The target was ribonuclease P protein component 2 from Candidatus Aenigmatarchaeota archaeon.

Target sequence: MAEEKRPKPLPPSLRGRRRYLAFHVISEEKVLLQDLINTIWHSFLNFLGETGTSKAEIRIIKDTYDEKRQMGIIRCSHESVEGVRAALALIQRTGDTKVVFRVLGISGSIKATKIKFFGESRLTEFTR

Starting nanobody (both chains numbered sequentially): QVQLQESGGGLVQPGGSLRLSCAASGFTYFPPYYGWFRQAPGKEREFVAASLTVSGRTNYADSVKGRFTISTDNAKNTVYLQMNSLNSGDTAVYYCAALAYYTLSYSLPETYEYWGQGTQVTVSS

A model of the two together, with the target as the first chain:
Amino acid sequence: MAEEKRPKPLPPSLRGRRRYLAFHVISEEKVLLQDLINTIWHSFLNFLGETGTSKAEIRIIKDTYDEKRQMGIIRCSHESVEGVRAALALIQRTGDTKVVFRVLGISGSIKATKIKFFGESRLTEFTR
Amino acid sequence: QVQLQESGGGLVQPGGSLRLSCAASGFTYFPPYYGWFRQAPGKEREFVAASLTVSGRTNYADSVKGRFTISTDNAKNTVYLQMNSLNSGDTAVYYCAALAYYTLSYSLPETYEYWGQGTQVTVSS
């Protein structure tokens, strides 16, 4: 009764569920990743607002970006998935280049996302 | 693992200039804010400057506005602090920090998740 303990950190299983959204950028000219990142963040801030963007726990994953196909992965909280999809759909340009963001799908891991949506085989690819 | 490493500190005369650099590595994503903070002996760590990485929008503490400039080179993952017209009140350890999420609380040290080791700036007559 007399002792109060400090709150413990949340265990990993309670930190919220994350979702991985695969996107494909369609454009007539190649668009640099740096320009896409700027455009994506501006859309998040404009559509979701400061509070919504913070709650979405957005991570734009740089290590998995496929420059040739202009395909990438965004991580967000599972509660924010529809807002993130909407923000991407609203993008019409990156700089002077017209673009269309096509959301390919959503999954629970980077690996599953690449298998389901990047056209990777369930079997290990023998050549690249 | 995320690492921030400051450099460019040193001894400078009043009215002089220094440019601090902060090399960021280990990020697998693009953080929305980088910030500079400073701490003089016996004082709390205080906000100096922050940059919103996507737009380059900058914010400064009133005590450094007009004298200091934060900038970023996203291709090099490097953050800079150009410090001009230095005075004795600028003597401190300067820290680079990265904020992993978007918030209006970018000036509060407790909101930043990643910190460098600090670099000493000394302004002496």
């Amino acid at each position: 009764m007399a002792e109060e303990k400090r709150p413990k950190p949340l265990p990993p299983s309670l930190r919220g569920r994350r979702r991985y959204l695969a996107f494909h950028v369609i454009s007539e000219e190649k668009v640099l990743l740096q320009d896409l990142i700027n455009t994506i963040w501006h859309s998040f801030l404009n559509f979701l607002g400061e509070t919504g963007t913070s709650k979405a726990e957005i991570r734009i994953i740089k290590d998995t970006y496929d420059e040739k196909r202009q395909m990438g992965i965004i991580r967000c909280s599972h509660e924010s998935v529809e807002g993130v999809r909407a923000a991407l759909a609203l993008i019409q340009r990156t700089g002077d280049t017209k673009v269309v963001f096509r959301v390919l799908g959503i999954s629970g891991s980077i690996k599953a996302t690449k298998i389901k949506f990047f056209g990777e085989s369930r079997l290990t690819e023998f050549t690249r | 693992q995320v690492q921030l490493q400051e450099s460019g500190g040193g001894l400078v005369q009043p009215g002089g200039s220094l440019r601090l650099s902060c090399a960021a590595s280990g990020f697998t994503y693009f953080p929305p804010y980088y910030g500079w903070f400073r701490q003089a002996p016996g004082k709390e760590r205080e906000f100096v400057a922050a940059s919103l990485t996507v737009s380059g929008r900058t914010n400064y503490a009133d005590s450094v506005k007009g004298r200091f400039t934060i900038s970023t080179d996203n291709a090099k993952n490097t953050v800079y602090l150009q410090m001009n017209s230095l005075n004795s009140g600028d003597t401190a350890v300067y820290y680079c920090a990265a904020l992993a999420y978007y918030t209006l609380s970018y000036s509060l040290p407790e909101t930043y998740e990643y910190w460098g080791q600090g670099t000493q700036v000394t302004v002496s007559s």

Every structure and binding outcome here was computed rather than measured.

## Variant 1

Tyr101→Ala/Tyr102→Asp was examined in CDR3 and greatly diminished predicted binding. Tyr102 had rested against the target's helical Leu45, Glu50 and Thr53 and hydrogen-bonded to Glu50 and Ser54, whereas Tyr101 only grazed Ser54. No reliable pose emerged. Replacing a ring with a negative charge near Glu50 was a plausible cause, though not isolated.

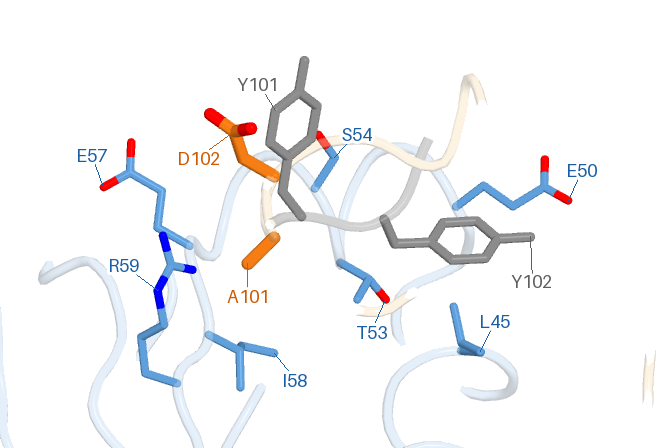
Tyr101→Ala/Tyr102→Asp on the earlier pose near target Leu45, Glu50 and Ser54, with old side chains gray, new ones orange and target residues blue. Throughout, dashed lines are the polar contacts of just the one model drawn; only those that persist from model to model count as bonds in the text.

## Variant 2

After Tyr29→Glu/Tyr101→Lys, predicted affinity was reduced. In CDR1, Tyr29 had lain against the target's Arg59, while Tyr101 had made little contact. The variant could not be placed with confidence, leaving the cause unclear.

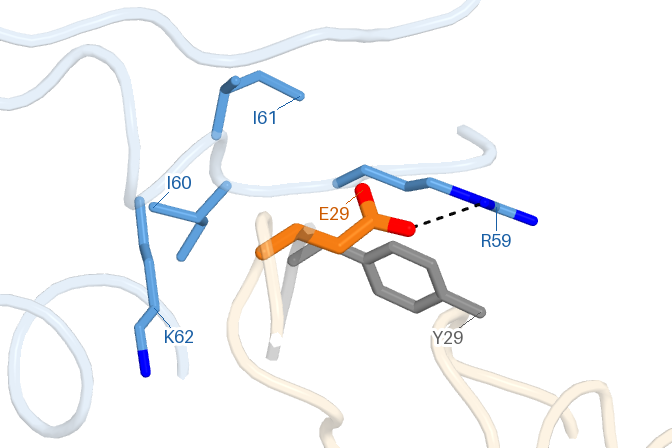
Tyr29→Glu beside target Arg59 and Ile61.

## Variant 3

The Thr53→Ile variant outperformed the running best in predicted binding and replaced it. In CDR2, threonine had merely brushed the target's Asn38, whereas isoleucine nestled against Ile37 and Trp41. A larger, nonpolar side chain evidently suited this hydrophobic helix face.

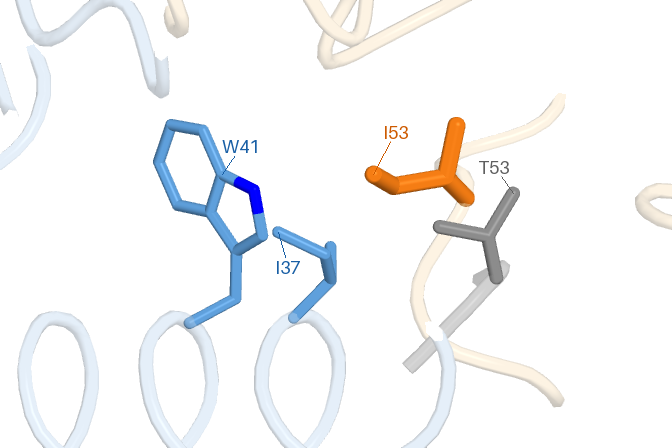
Thr53→Ile beside target Ile37 and Trp41.

## Variant 4

With Phe30→Leu/Ile53→Leu, predicted binding was sharply down. Phe30 had sat among the target's Leu33, Ile37, Ile60 and Lys62, with a backbone hydrogen bond to Ile60, and Ile53 had covered Ile37 and Trp41. No dependable pose remained. Both replacements were hydrophobic, suggesting that shape mattered at one or both sites.

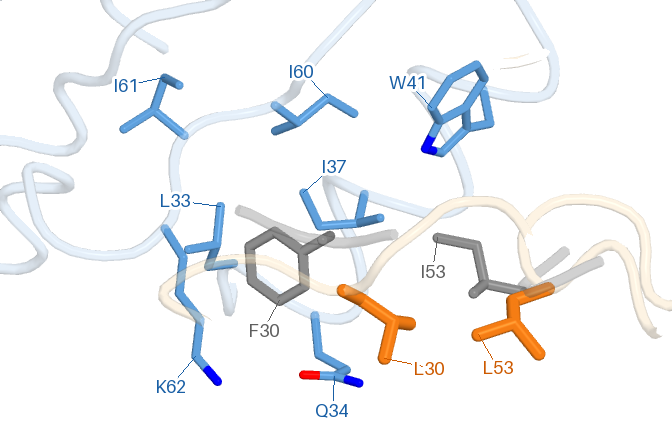
Phe30→Leu/Ile53→Leu on the earlier pose near target Leu33, Ile37, Trp41 and Ile60.

## Variant 5

Tyr29→Glu was examined alone and diminished predicted binding. Glutamate stayed against the target's Arg59 and added a salt bridge, but Tyr101 lost contact with target Glu57, and Tyr102 lost its backbone hydrogen bond to Ser54. The charge pair apparently did not compensate for the missing ring and the CDR3 losses.

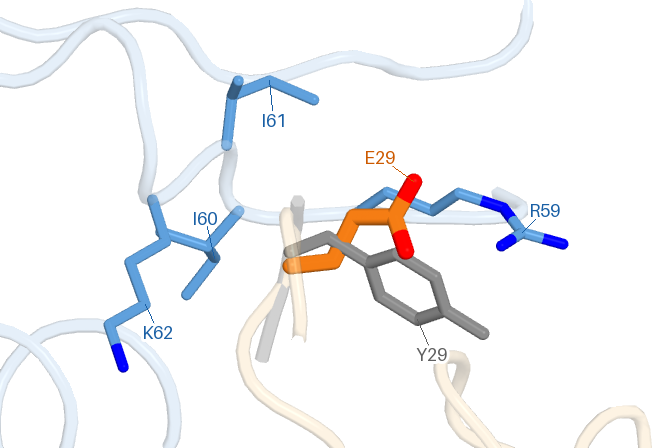
Tyr29→Glu beside target Arg59 and Ile61.

## Variant 6

Predicted affinity after Tyr101→Ser/Thr103→Glu was reduced. Serine exchanged the tyrosine's contact with target Glu57 for a hydrogen bond to Arg75, on a strand. Position 103 only skimmed target Ser54 with either side chain. Lost contact area or the added charge may have been responsible.

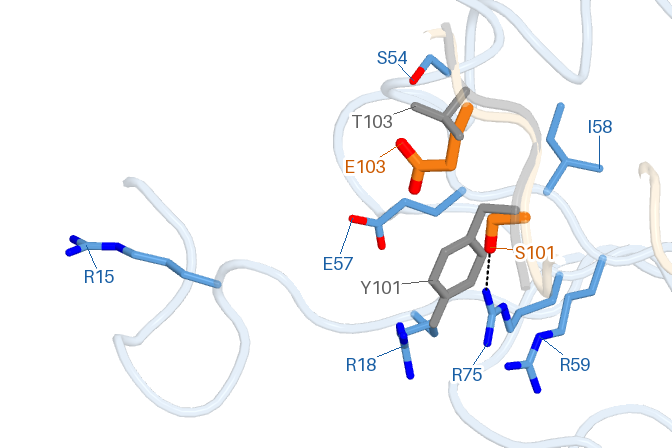
Tyr101→Ser/Thr103→Glu near target Ser54, Glu57 and Arg75.

## Variant 7

The Phe30→Tyr/Pro32→Phe variant fell far below the running best in predicted binding and had no credible pose. Phe30 had occupied a largely nonpolar site, and Pro32 had touched the target's Trp41. The added hydroxyl may have been hard to bury, or replacing the rigid proline may have reshaped CDR1.

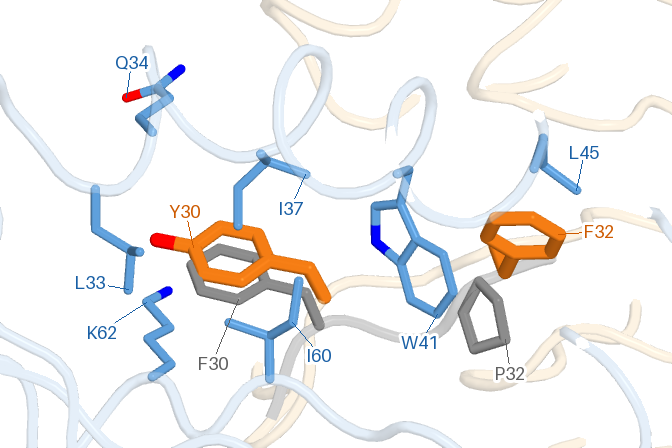
Phe30→Tyr/Pro32→Phe near target Leu33, Ile37, Trp41 and Ile60.

## Variant 8

For Val54→Leu/Tyr102→Arg, predicted binding was steeply down. The binder's Val54 had contacted target Trp41 and His42, and Tyr102 had spanned Trp41, Leu45, Glu50, Thr53 and Ser54. Although arginine could in principle pair with Glu50, no reliable pose formed, perhaps because this surface needed a ring or the leucine crowded the helix.

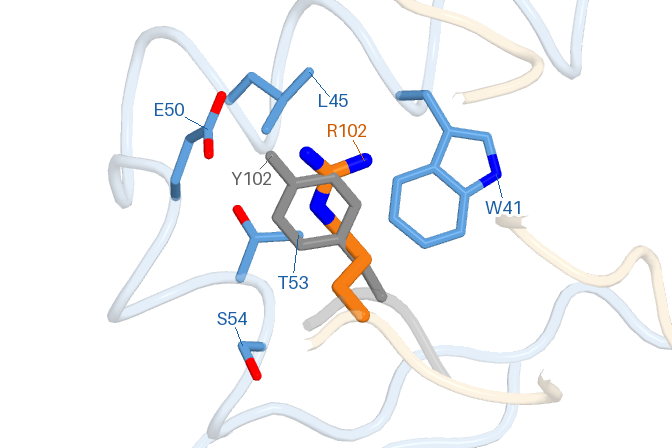
Tyr102→Arg near target Trp41, Leu45 and Glu50.

## Variant 9

Tyr101→Arg/Pro109→Leu was examined next and diminished predicted binding. Arginine gave up the tyrosine's contact with target Glu57 and found no lasting partner, possibly repelled by Arg59 and Arg75. Position 109 stayed off the interface. The pose moved, giving Tyr29 and the backbone of Ala100 hydrogen bonds to target Arg59 but separating Phe30 from Ile60.

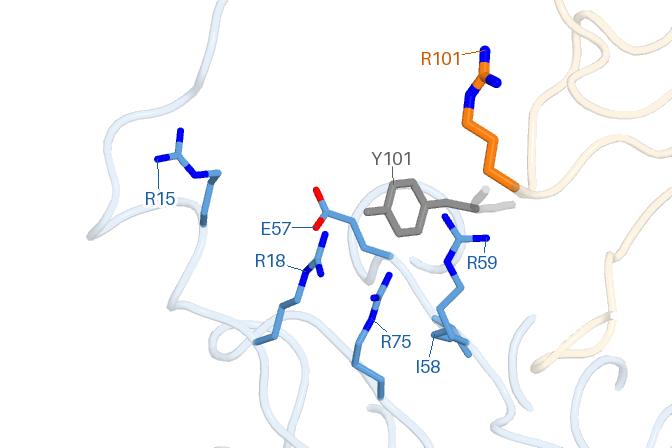
Tyr101→Arg near target Glu57, Arg59 and Arg75.

## Variant 10

After Tyr29→Phe/Tyr101→Ile, predicted affinity improved, and both edits entered the running best. Phe29 kept a ring against the target's Arg59. Ile101 lost the contact with Glu57 and only grazed Arg75, and the binder's Glu113 lost a salt bridge to Arg59. These contacts did not explain the gain.

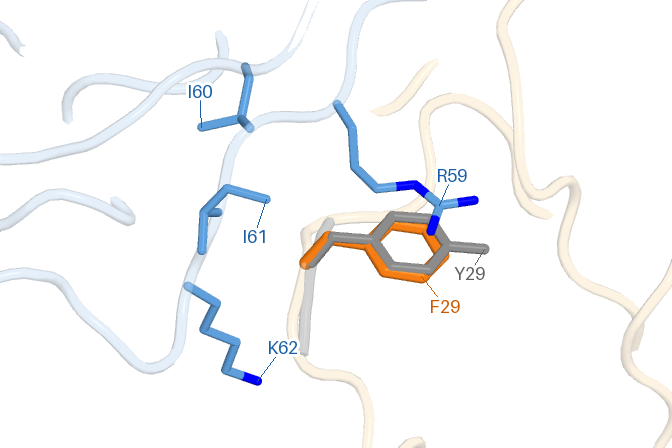
Tyr29→Phe beside target Arg59 and Ile61.

## Variant 11

The Leu52→Phe/Ile101→Tyr variant far outperformed the running best in predicted binding and succeeded it. Leucine had only brushed target Leu45, whereas Phe52 pressed against both Leu45 and Trp41. The restored Tyr101 lay against target Glu57 and Arg59 and hydrogen-bonded to Arg75. Framework Asn74 gained a hydrogen bond to target Gln34, while the binder's Arg57 lost its salt bridge to Glu50. Fuller coverage by either ring, or both, could explain the gain.

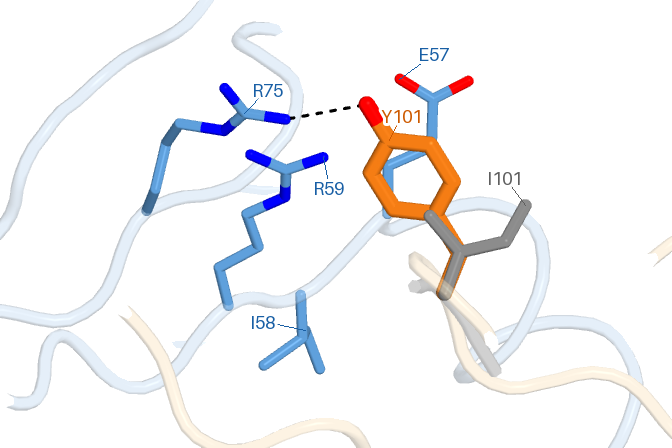
Ile101→Tyr beside target Glu57, Arg59 and Arg75.

## Variant 12

With Ser55→Arg/Tyr102→Arg, predicted binding was far down, and the pose was unresolved. Ser55 had scarcely reached the target's Asn38, whereas Tyr102 had made extensive helix contacts. The resemblance to variant 8 implicated Arg102, although neither variant isolated it.

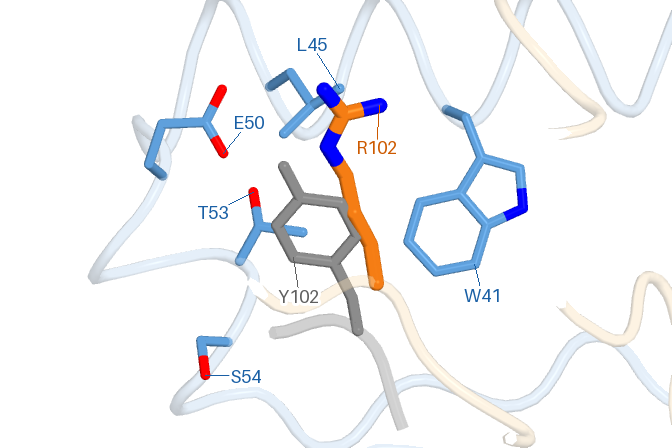
Tyr102→Arg on the earlier pose near target Trp41, Leu45 and Glu50.

## Variant 13

Phe27→Tyr/Phe30→Asn was examined in CDR1 and greatly diminished predicted binding. Position 27 lost its faint contact with target Lys62, and Asn30 traded the ring's hydrophobic contacts for a hydrogen bond to that lysine. The binder shifted and gained contacts elsewhere, but Thr28 lost its backbone bond to Lys62, and Ile53 left target Ile37 and Trp41. Phe30 had probably anchored the pose.

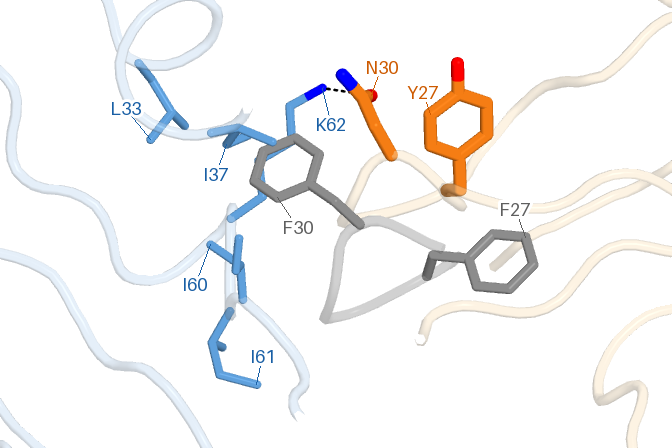
Phe27→Tyr/Phe30→Asn near target Leu33, Ile37, Ile60 and Lys62.

## Variant 14

Predicted affinity after Ile53→Leu/Tyr102→Phe was greatly reduced. Leu53 retained target Ile37 but lost Trp41. Phe102 kept the ring contacts and the backbone bond to Ser54 but, lacking a hydroxyl, lost the hydrogen bond to Glu50. Either small change, or both, could have caused the large drop.

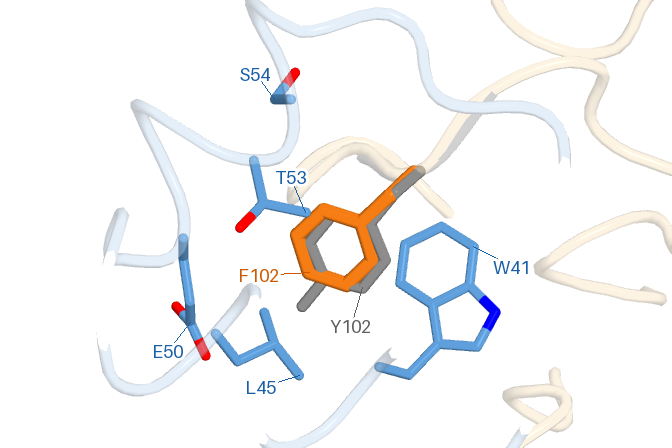
Tyr102→Phe beside target Trp41, Leu45 and Glu50.

## Variant 15

The Phe29→Tyr/Tyr101→Gly variant underperformed the running best in predicted binding. The pose changed, and the ring at position 29 moved from target Arg59 and Ile61 to Ile37, Ile60 and Lys62, hydrogen-bonding to the Ile60 backbone. Gly101 made only glancing contacts and lost the bond to Arg75. Salt bridges to target Glu50 and Arg59 returned, but apparently did not offset the losses, which included Ile53's helix contacts and Asn74's bond to Gln34.

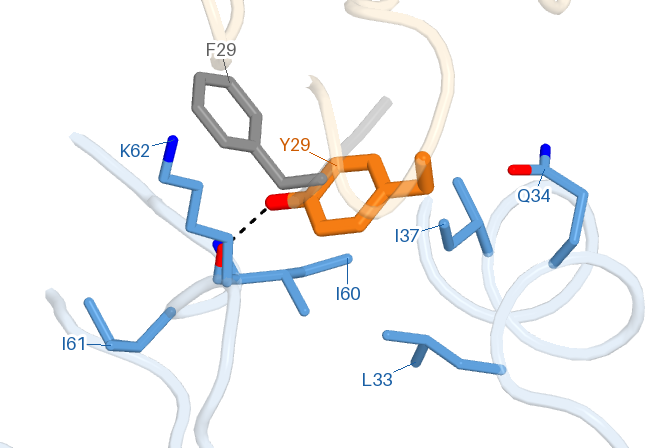
Phe29→Tyr near target Ile37, Ile60 and Lys62, with the old binder laid onto the new pose.

## Final design

Variant 11 was the best overall. It differed from the start by Tyr29→Phe/Leu52→Phe/Thr53→Ile, had a confidently modelled interface and was predicted to bind far better.

Final sequence: QVQLQESGGGLVQPGGSLRLSCAASGFTFFPPYYGWFRQAPGKEREFVAASFIVSGRTNYADSVKGRFTISTDNAKNTVYLQMNSLNSGDTAVYYCAALAYYTLSYSLPETYEYWGQGTQVTVSS

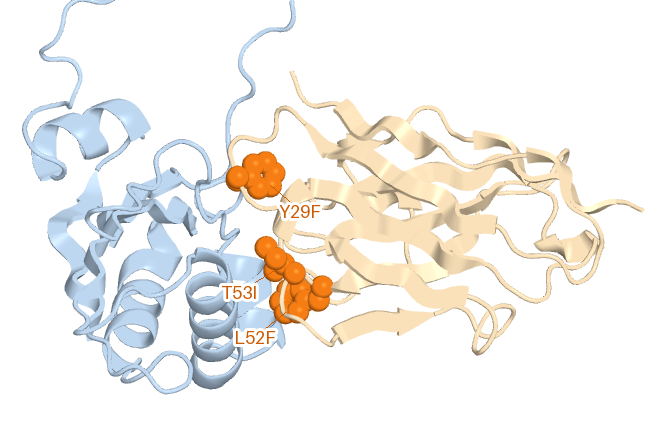
The final complex, with the target pale blue, the binder pale orange and side chains differing from the start as orange spheres.

The predictions favored close-fitting nonpolar side chains on the target's Ile37–Trp41–Leu45 helix face. Isoleucine at binder position 53 was the only isolated gain, and Pro32, Phe52 and Val54 surrounded target Trp41 with it. Position 102 favored tyrosine, whose ring covered the helical surface while its hydroxyl reached Glu50.

Along the target's Glu57–Asp63 loop, the predictions favored Phe30 between Ile60 and the helix, backbone bonds from Thr28 and Phe30, and a ring at position 29 against Arg59. Tyr101 linked this loop to Arg75, although isoleucine there also appeared in an improved variant.

Every variant that replaced Phe30 or Tyr102, or put leucine at 53, was predicted to bind far worse, though always with a second edit present. Every variant introducing a charged side chain also fell behind, so the predictions argued against trading well-fitted rings for salt bridges.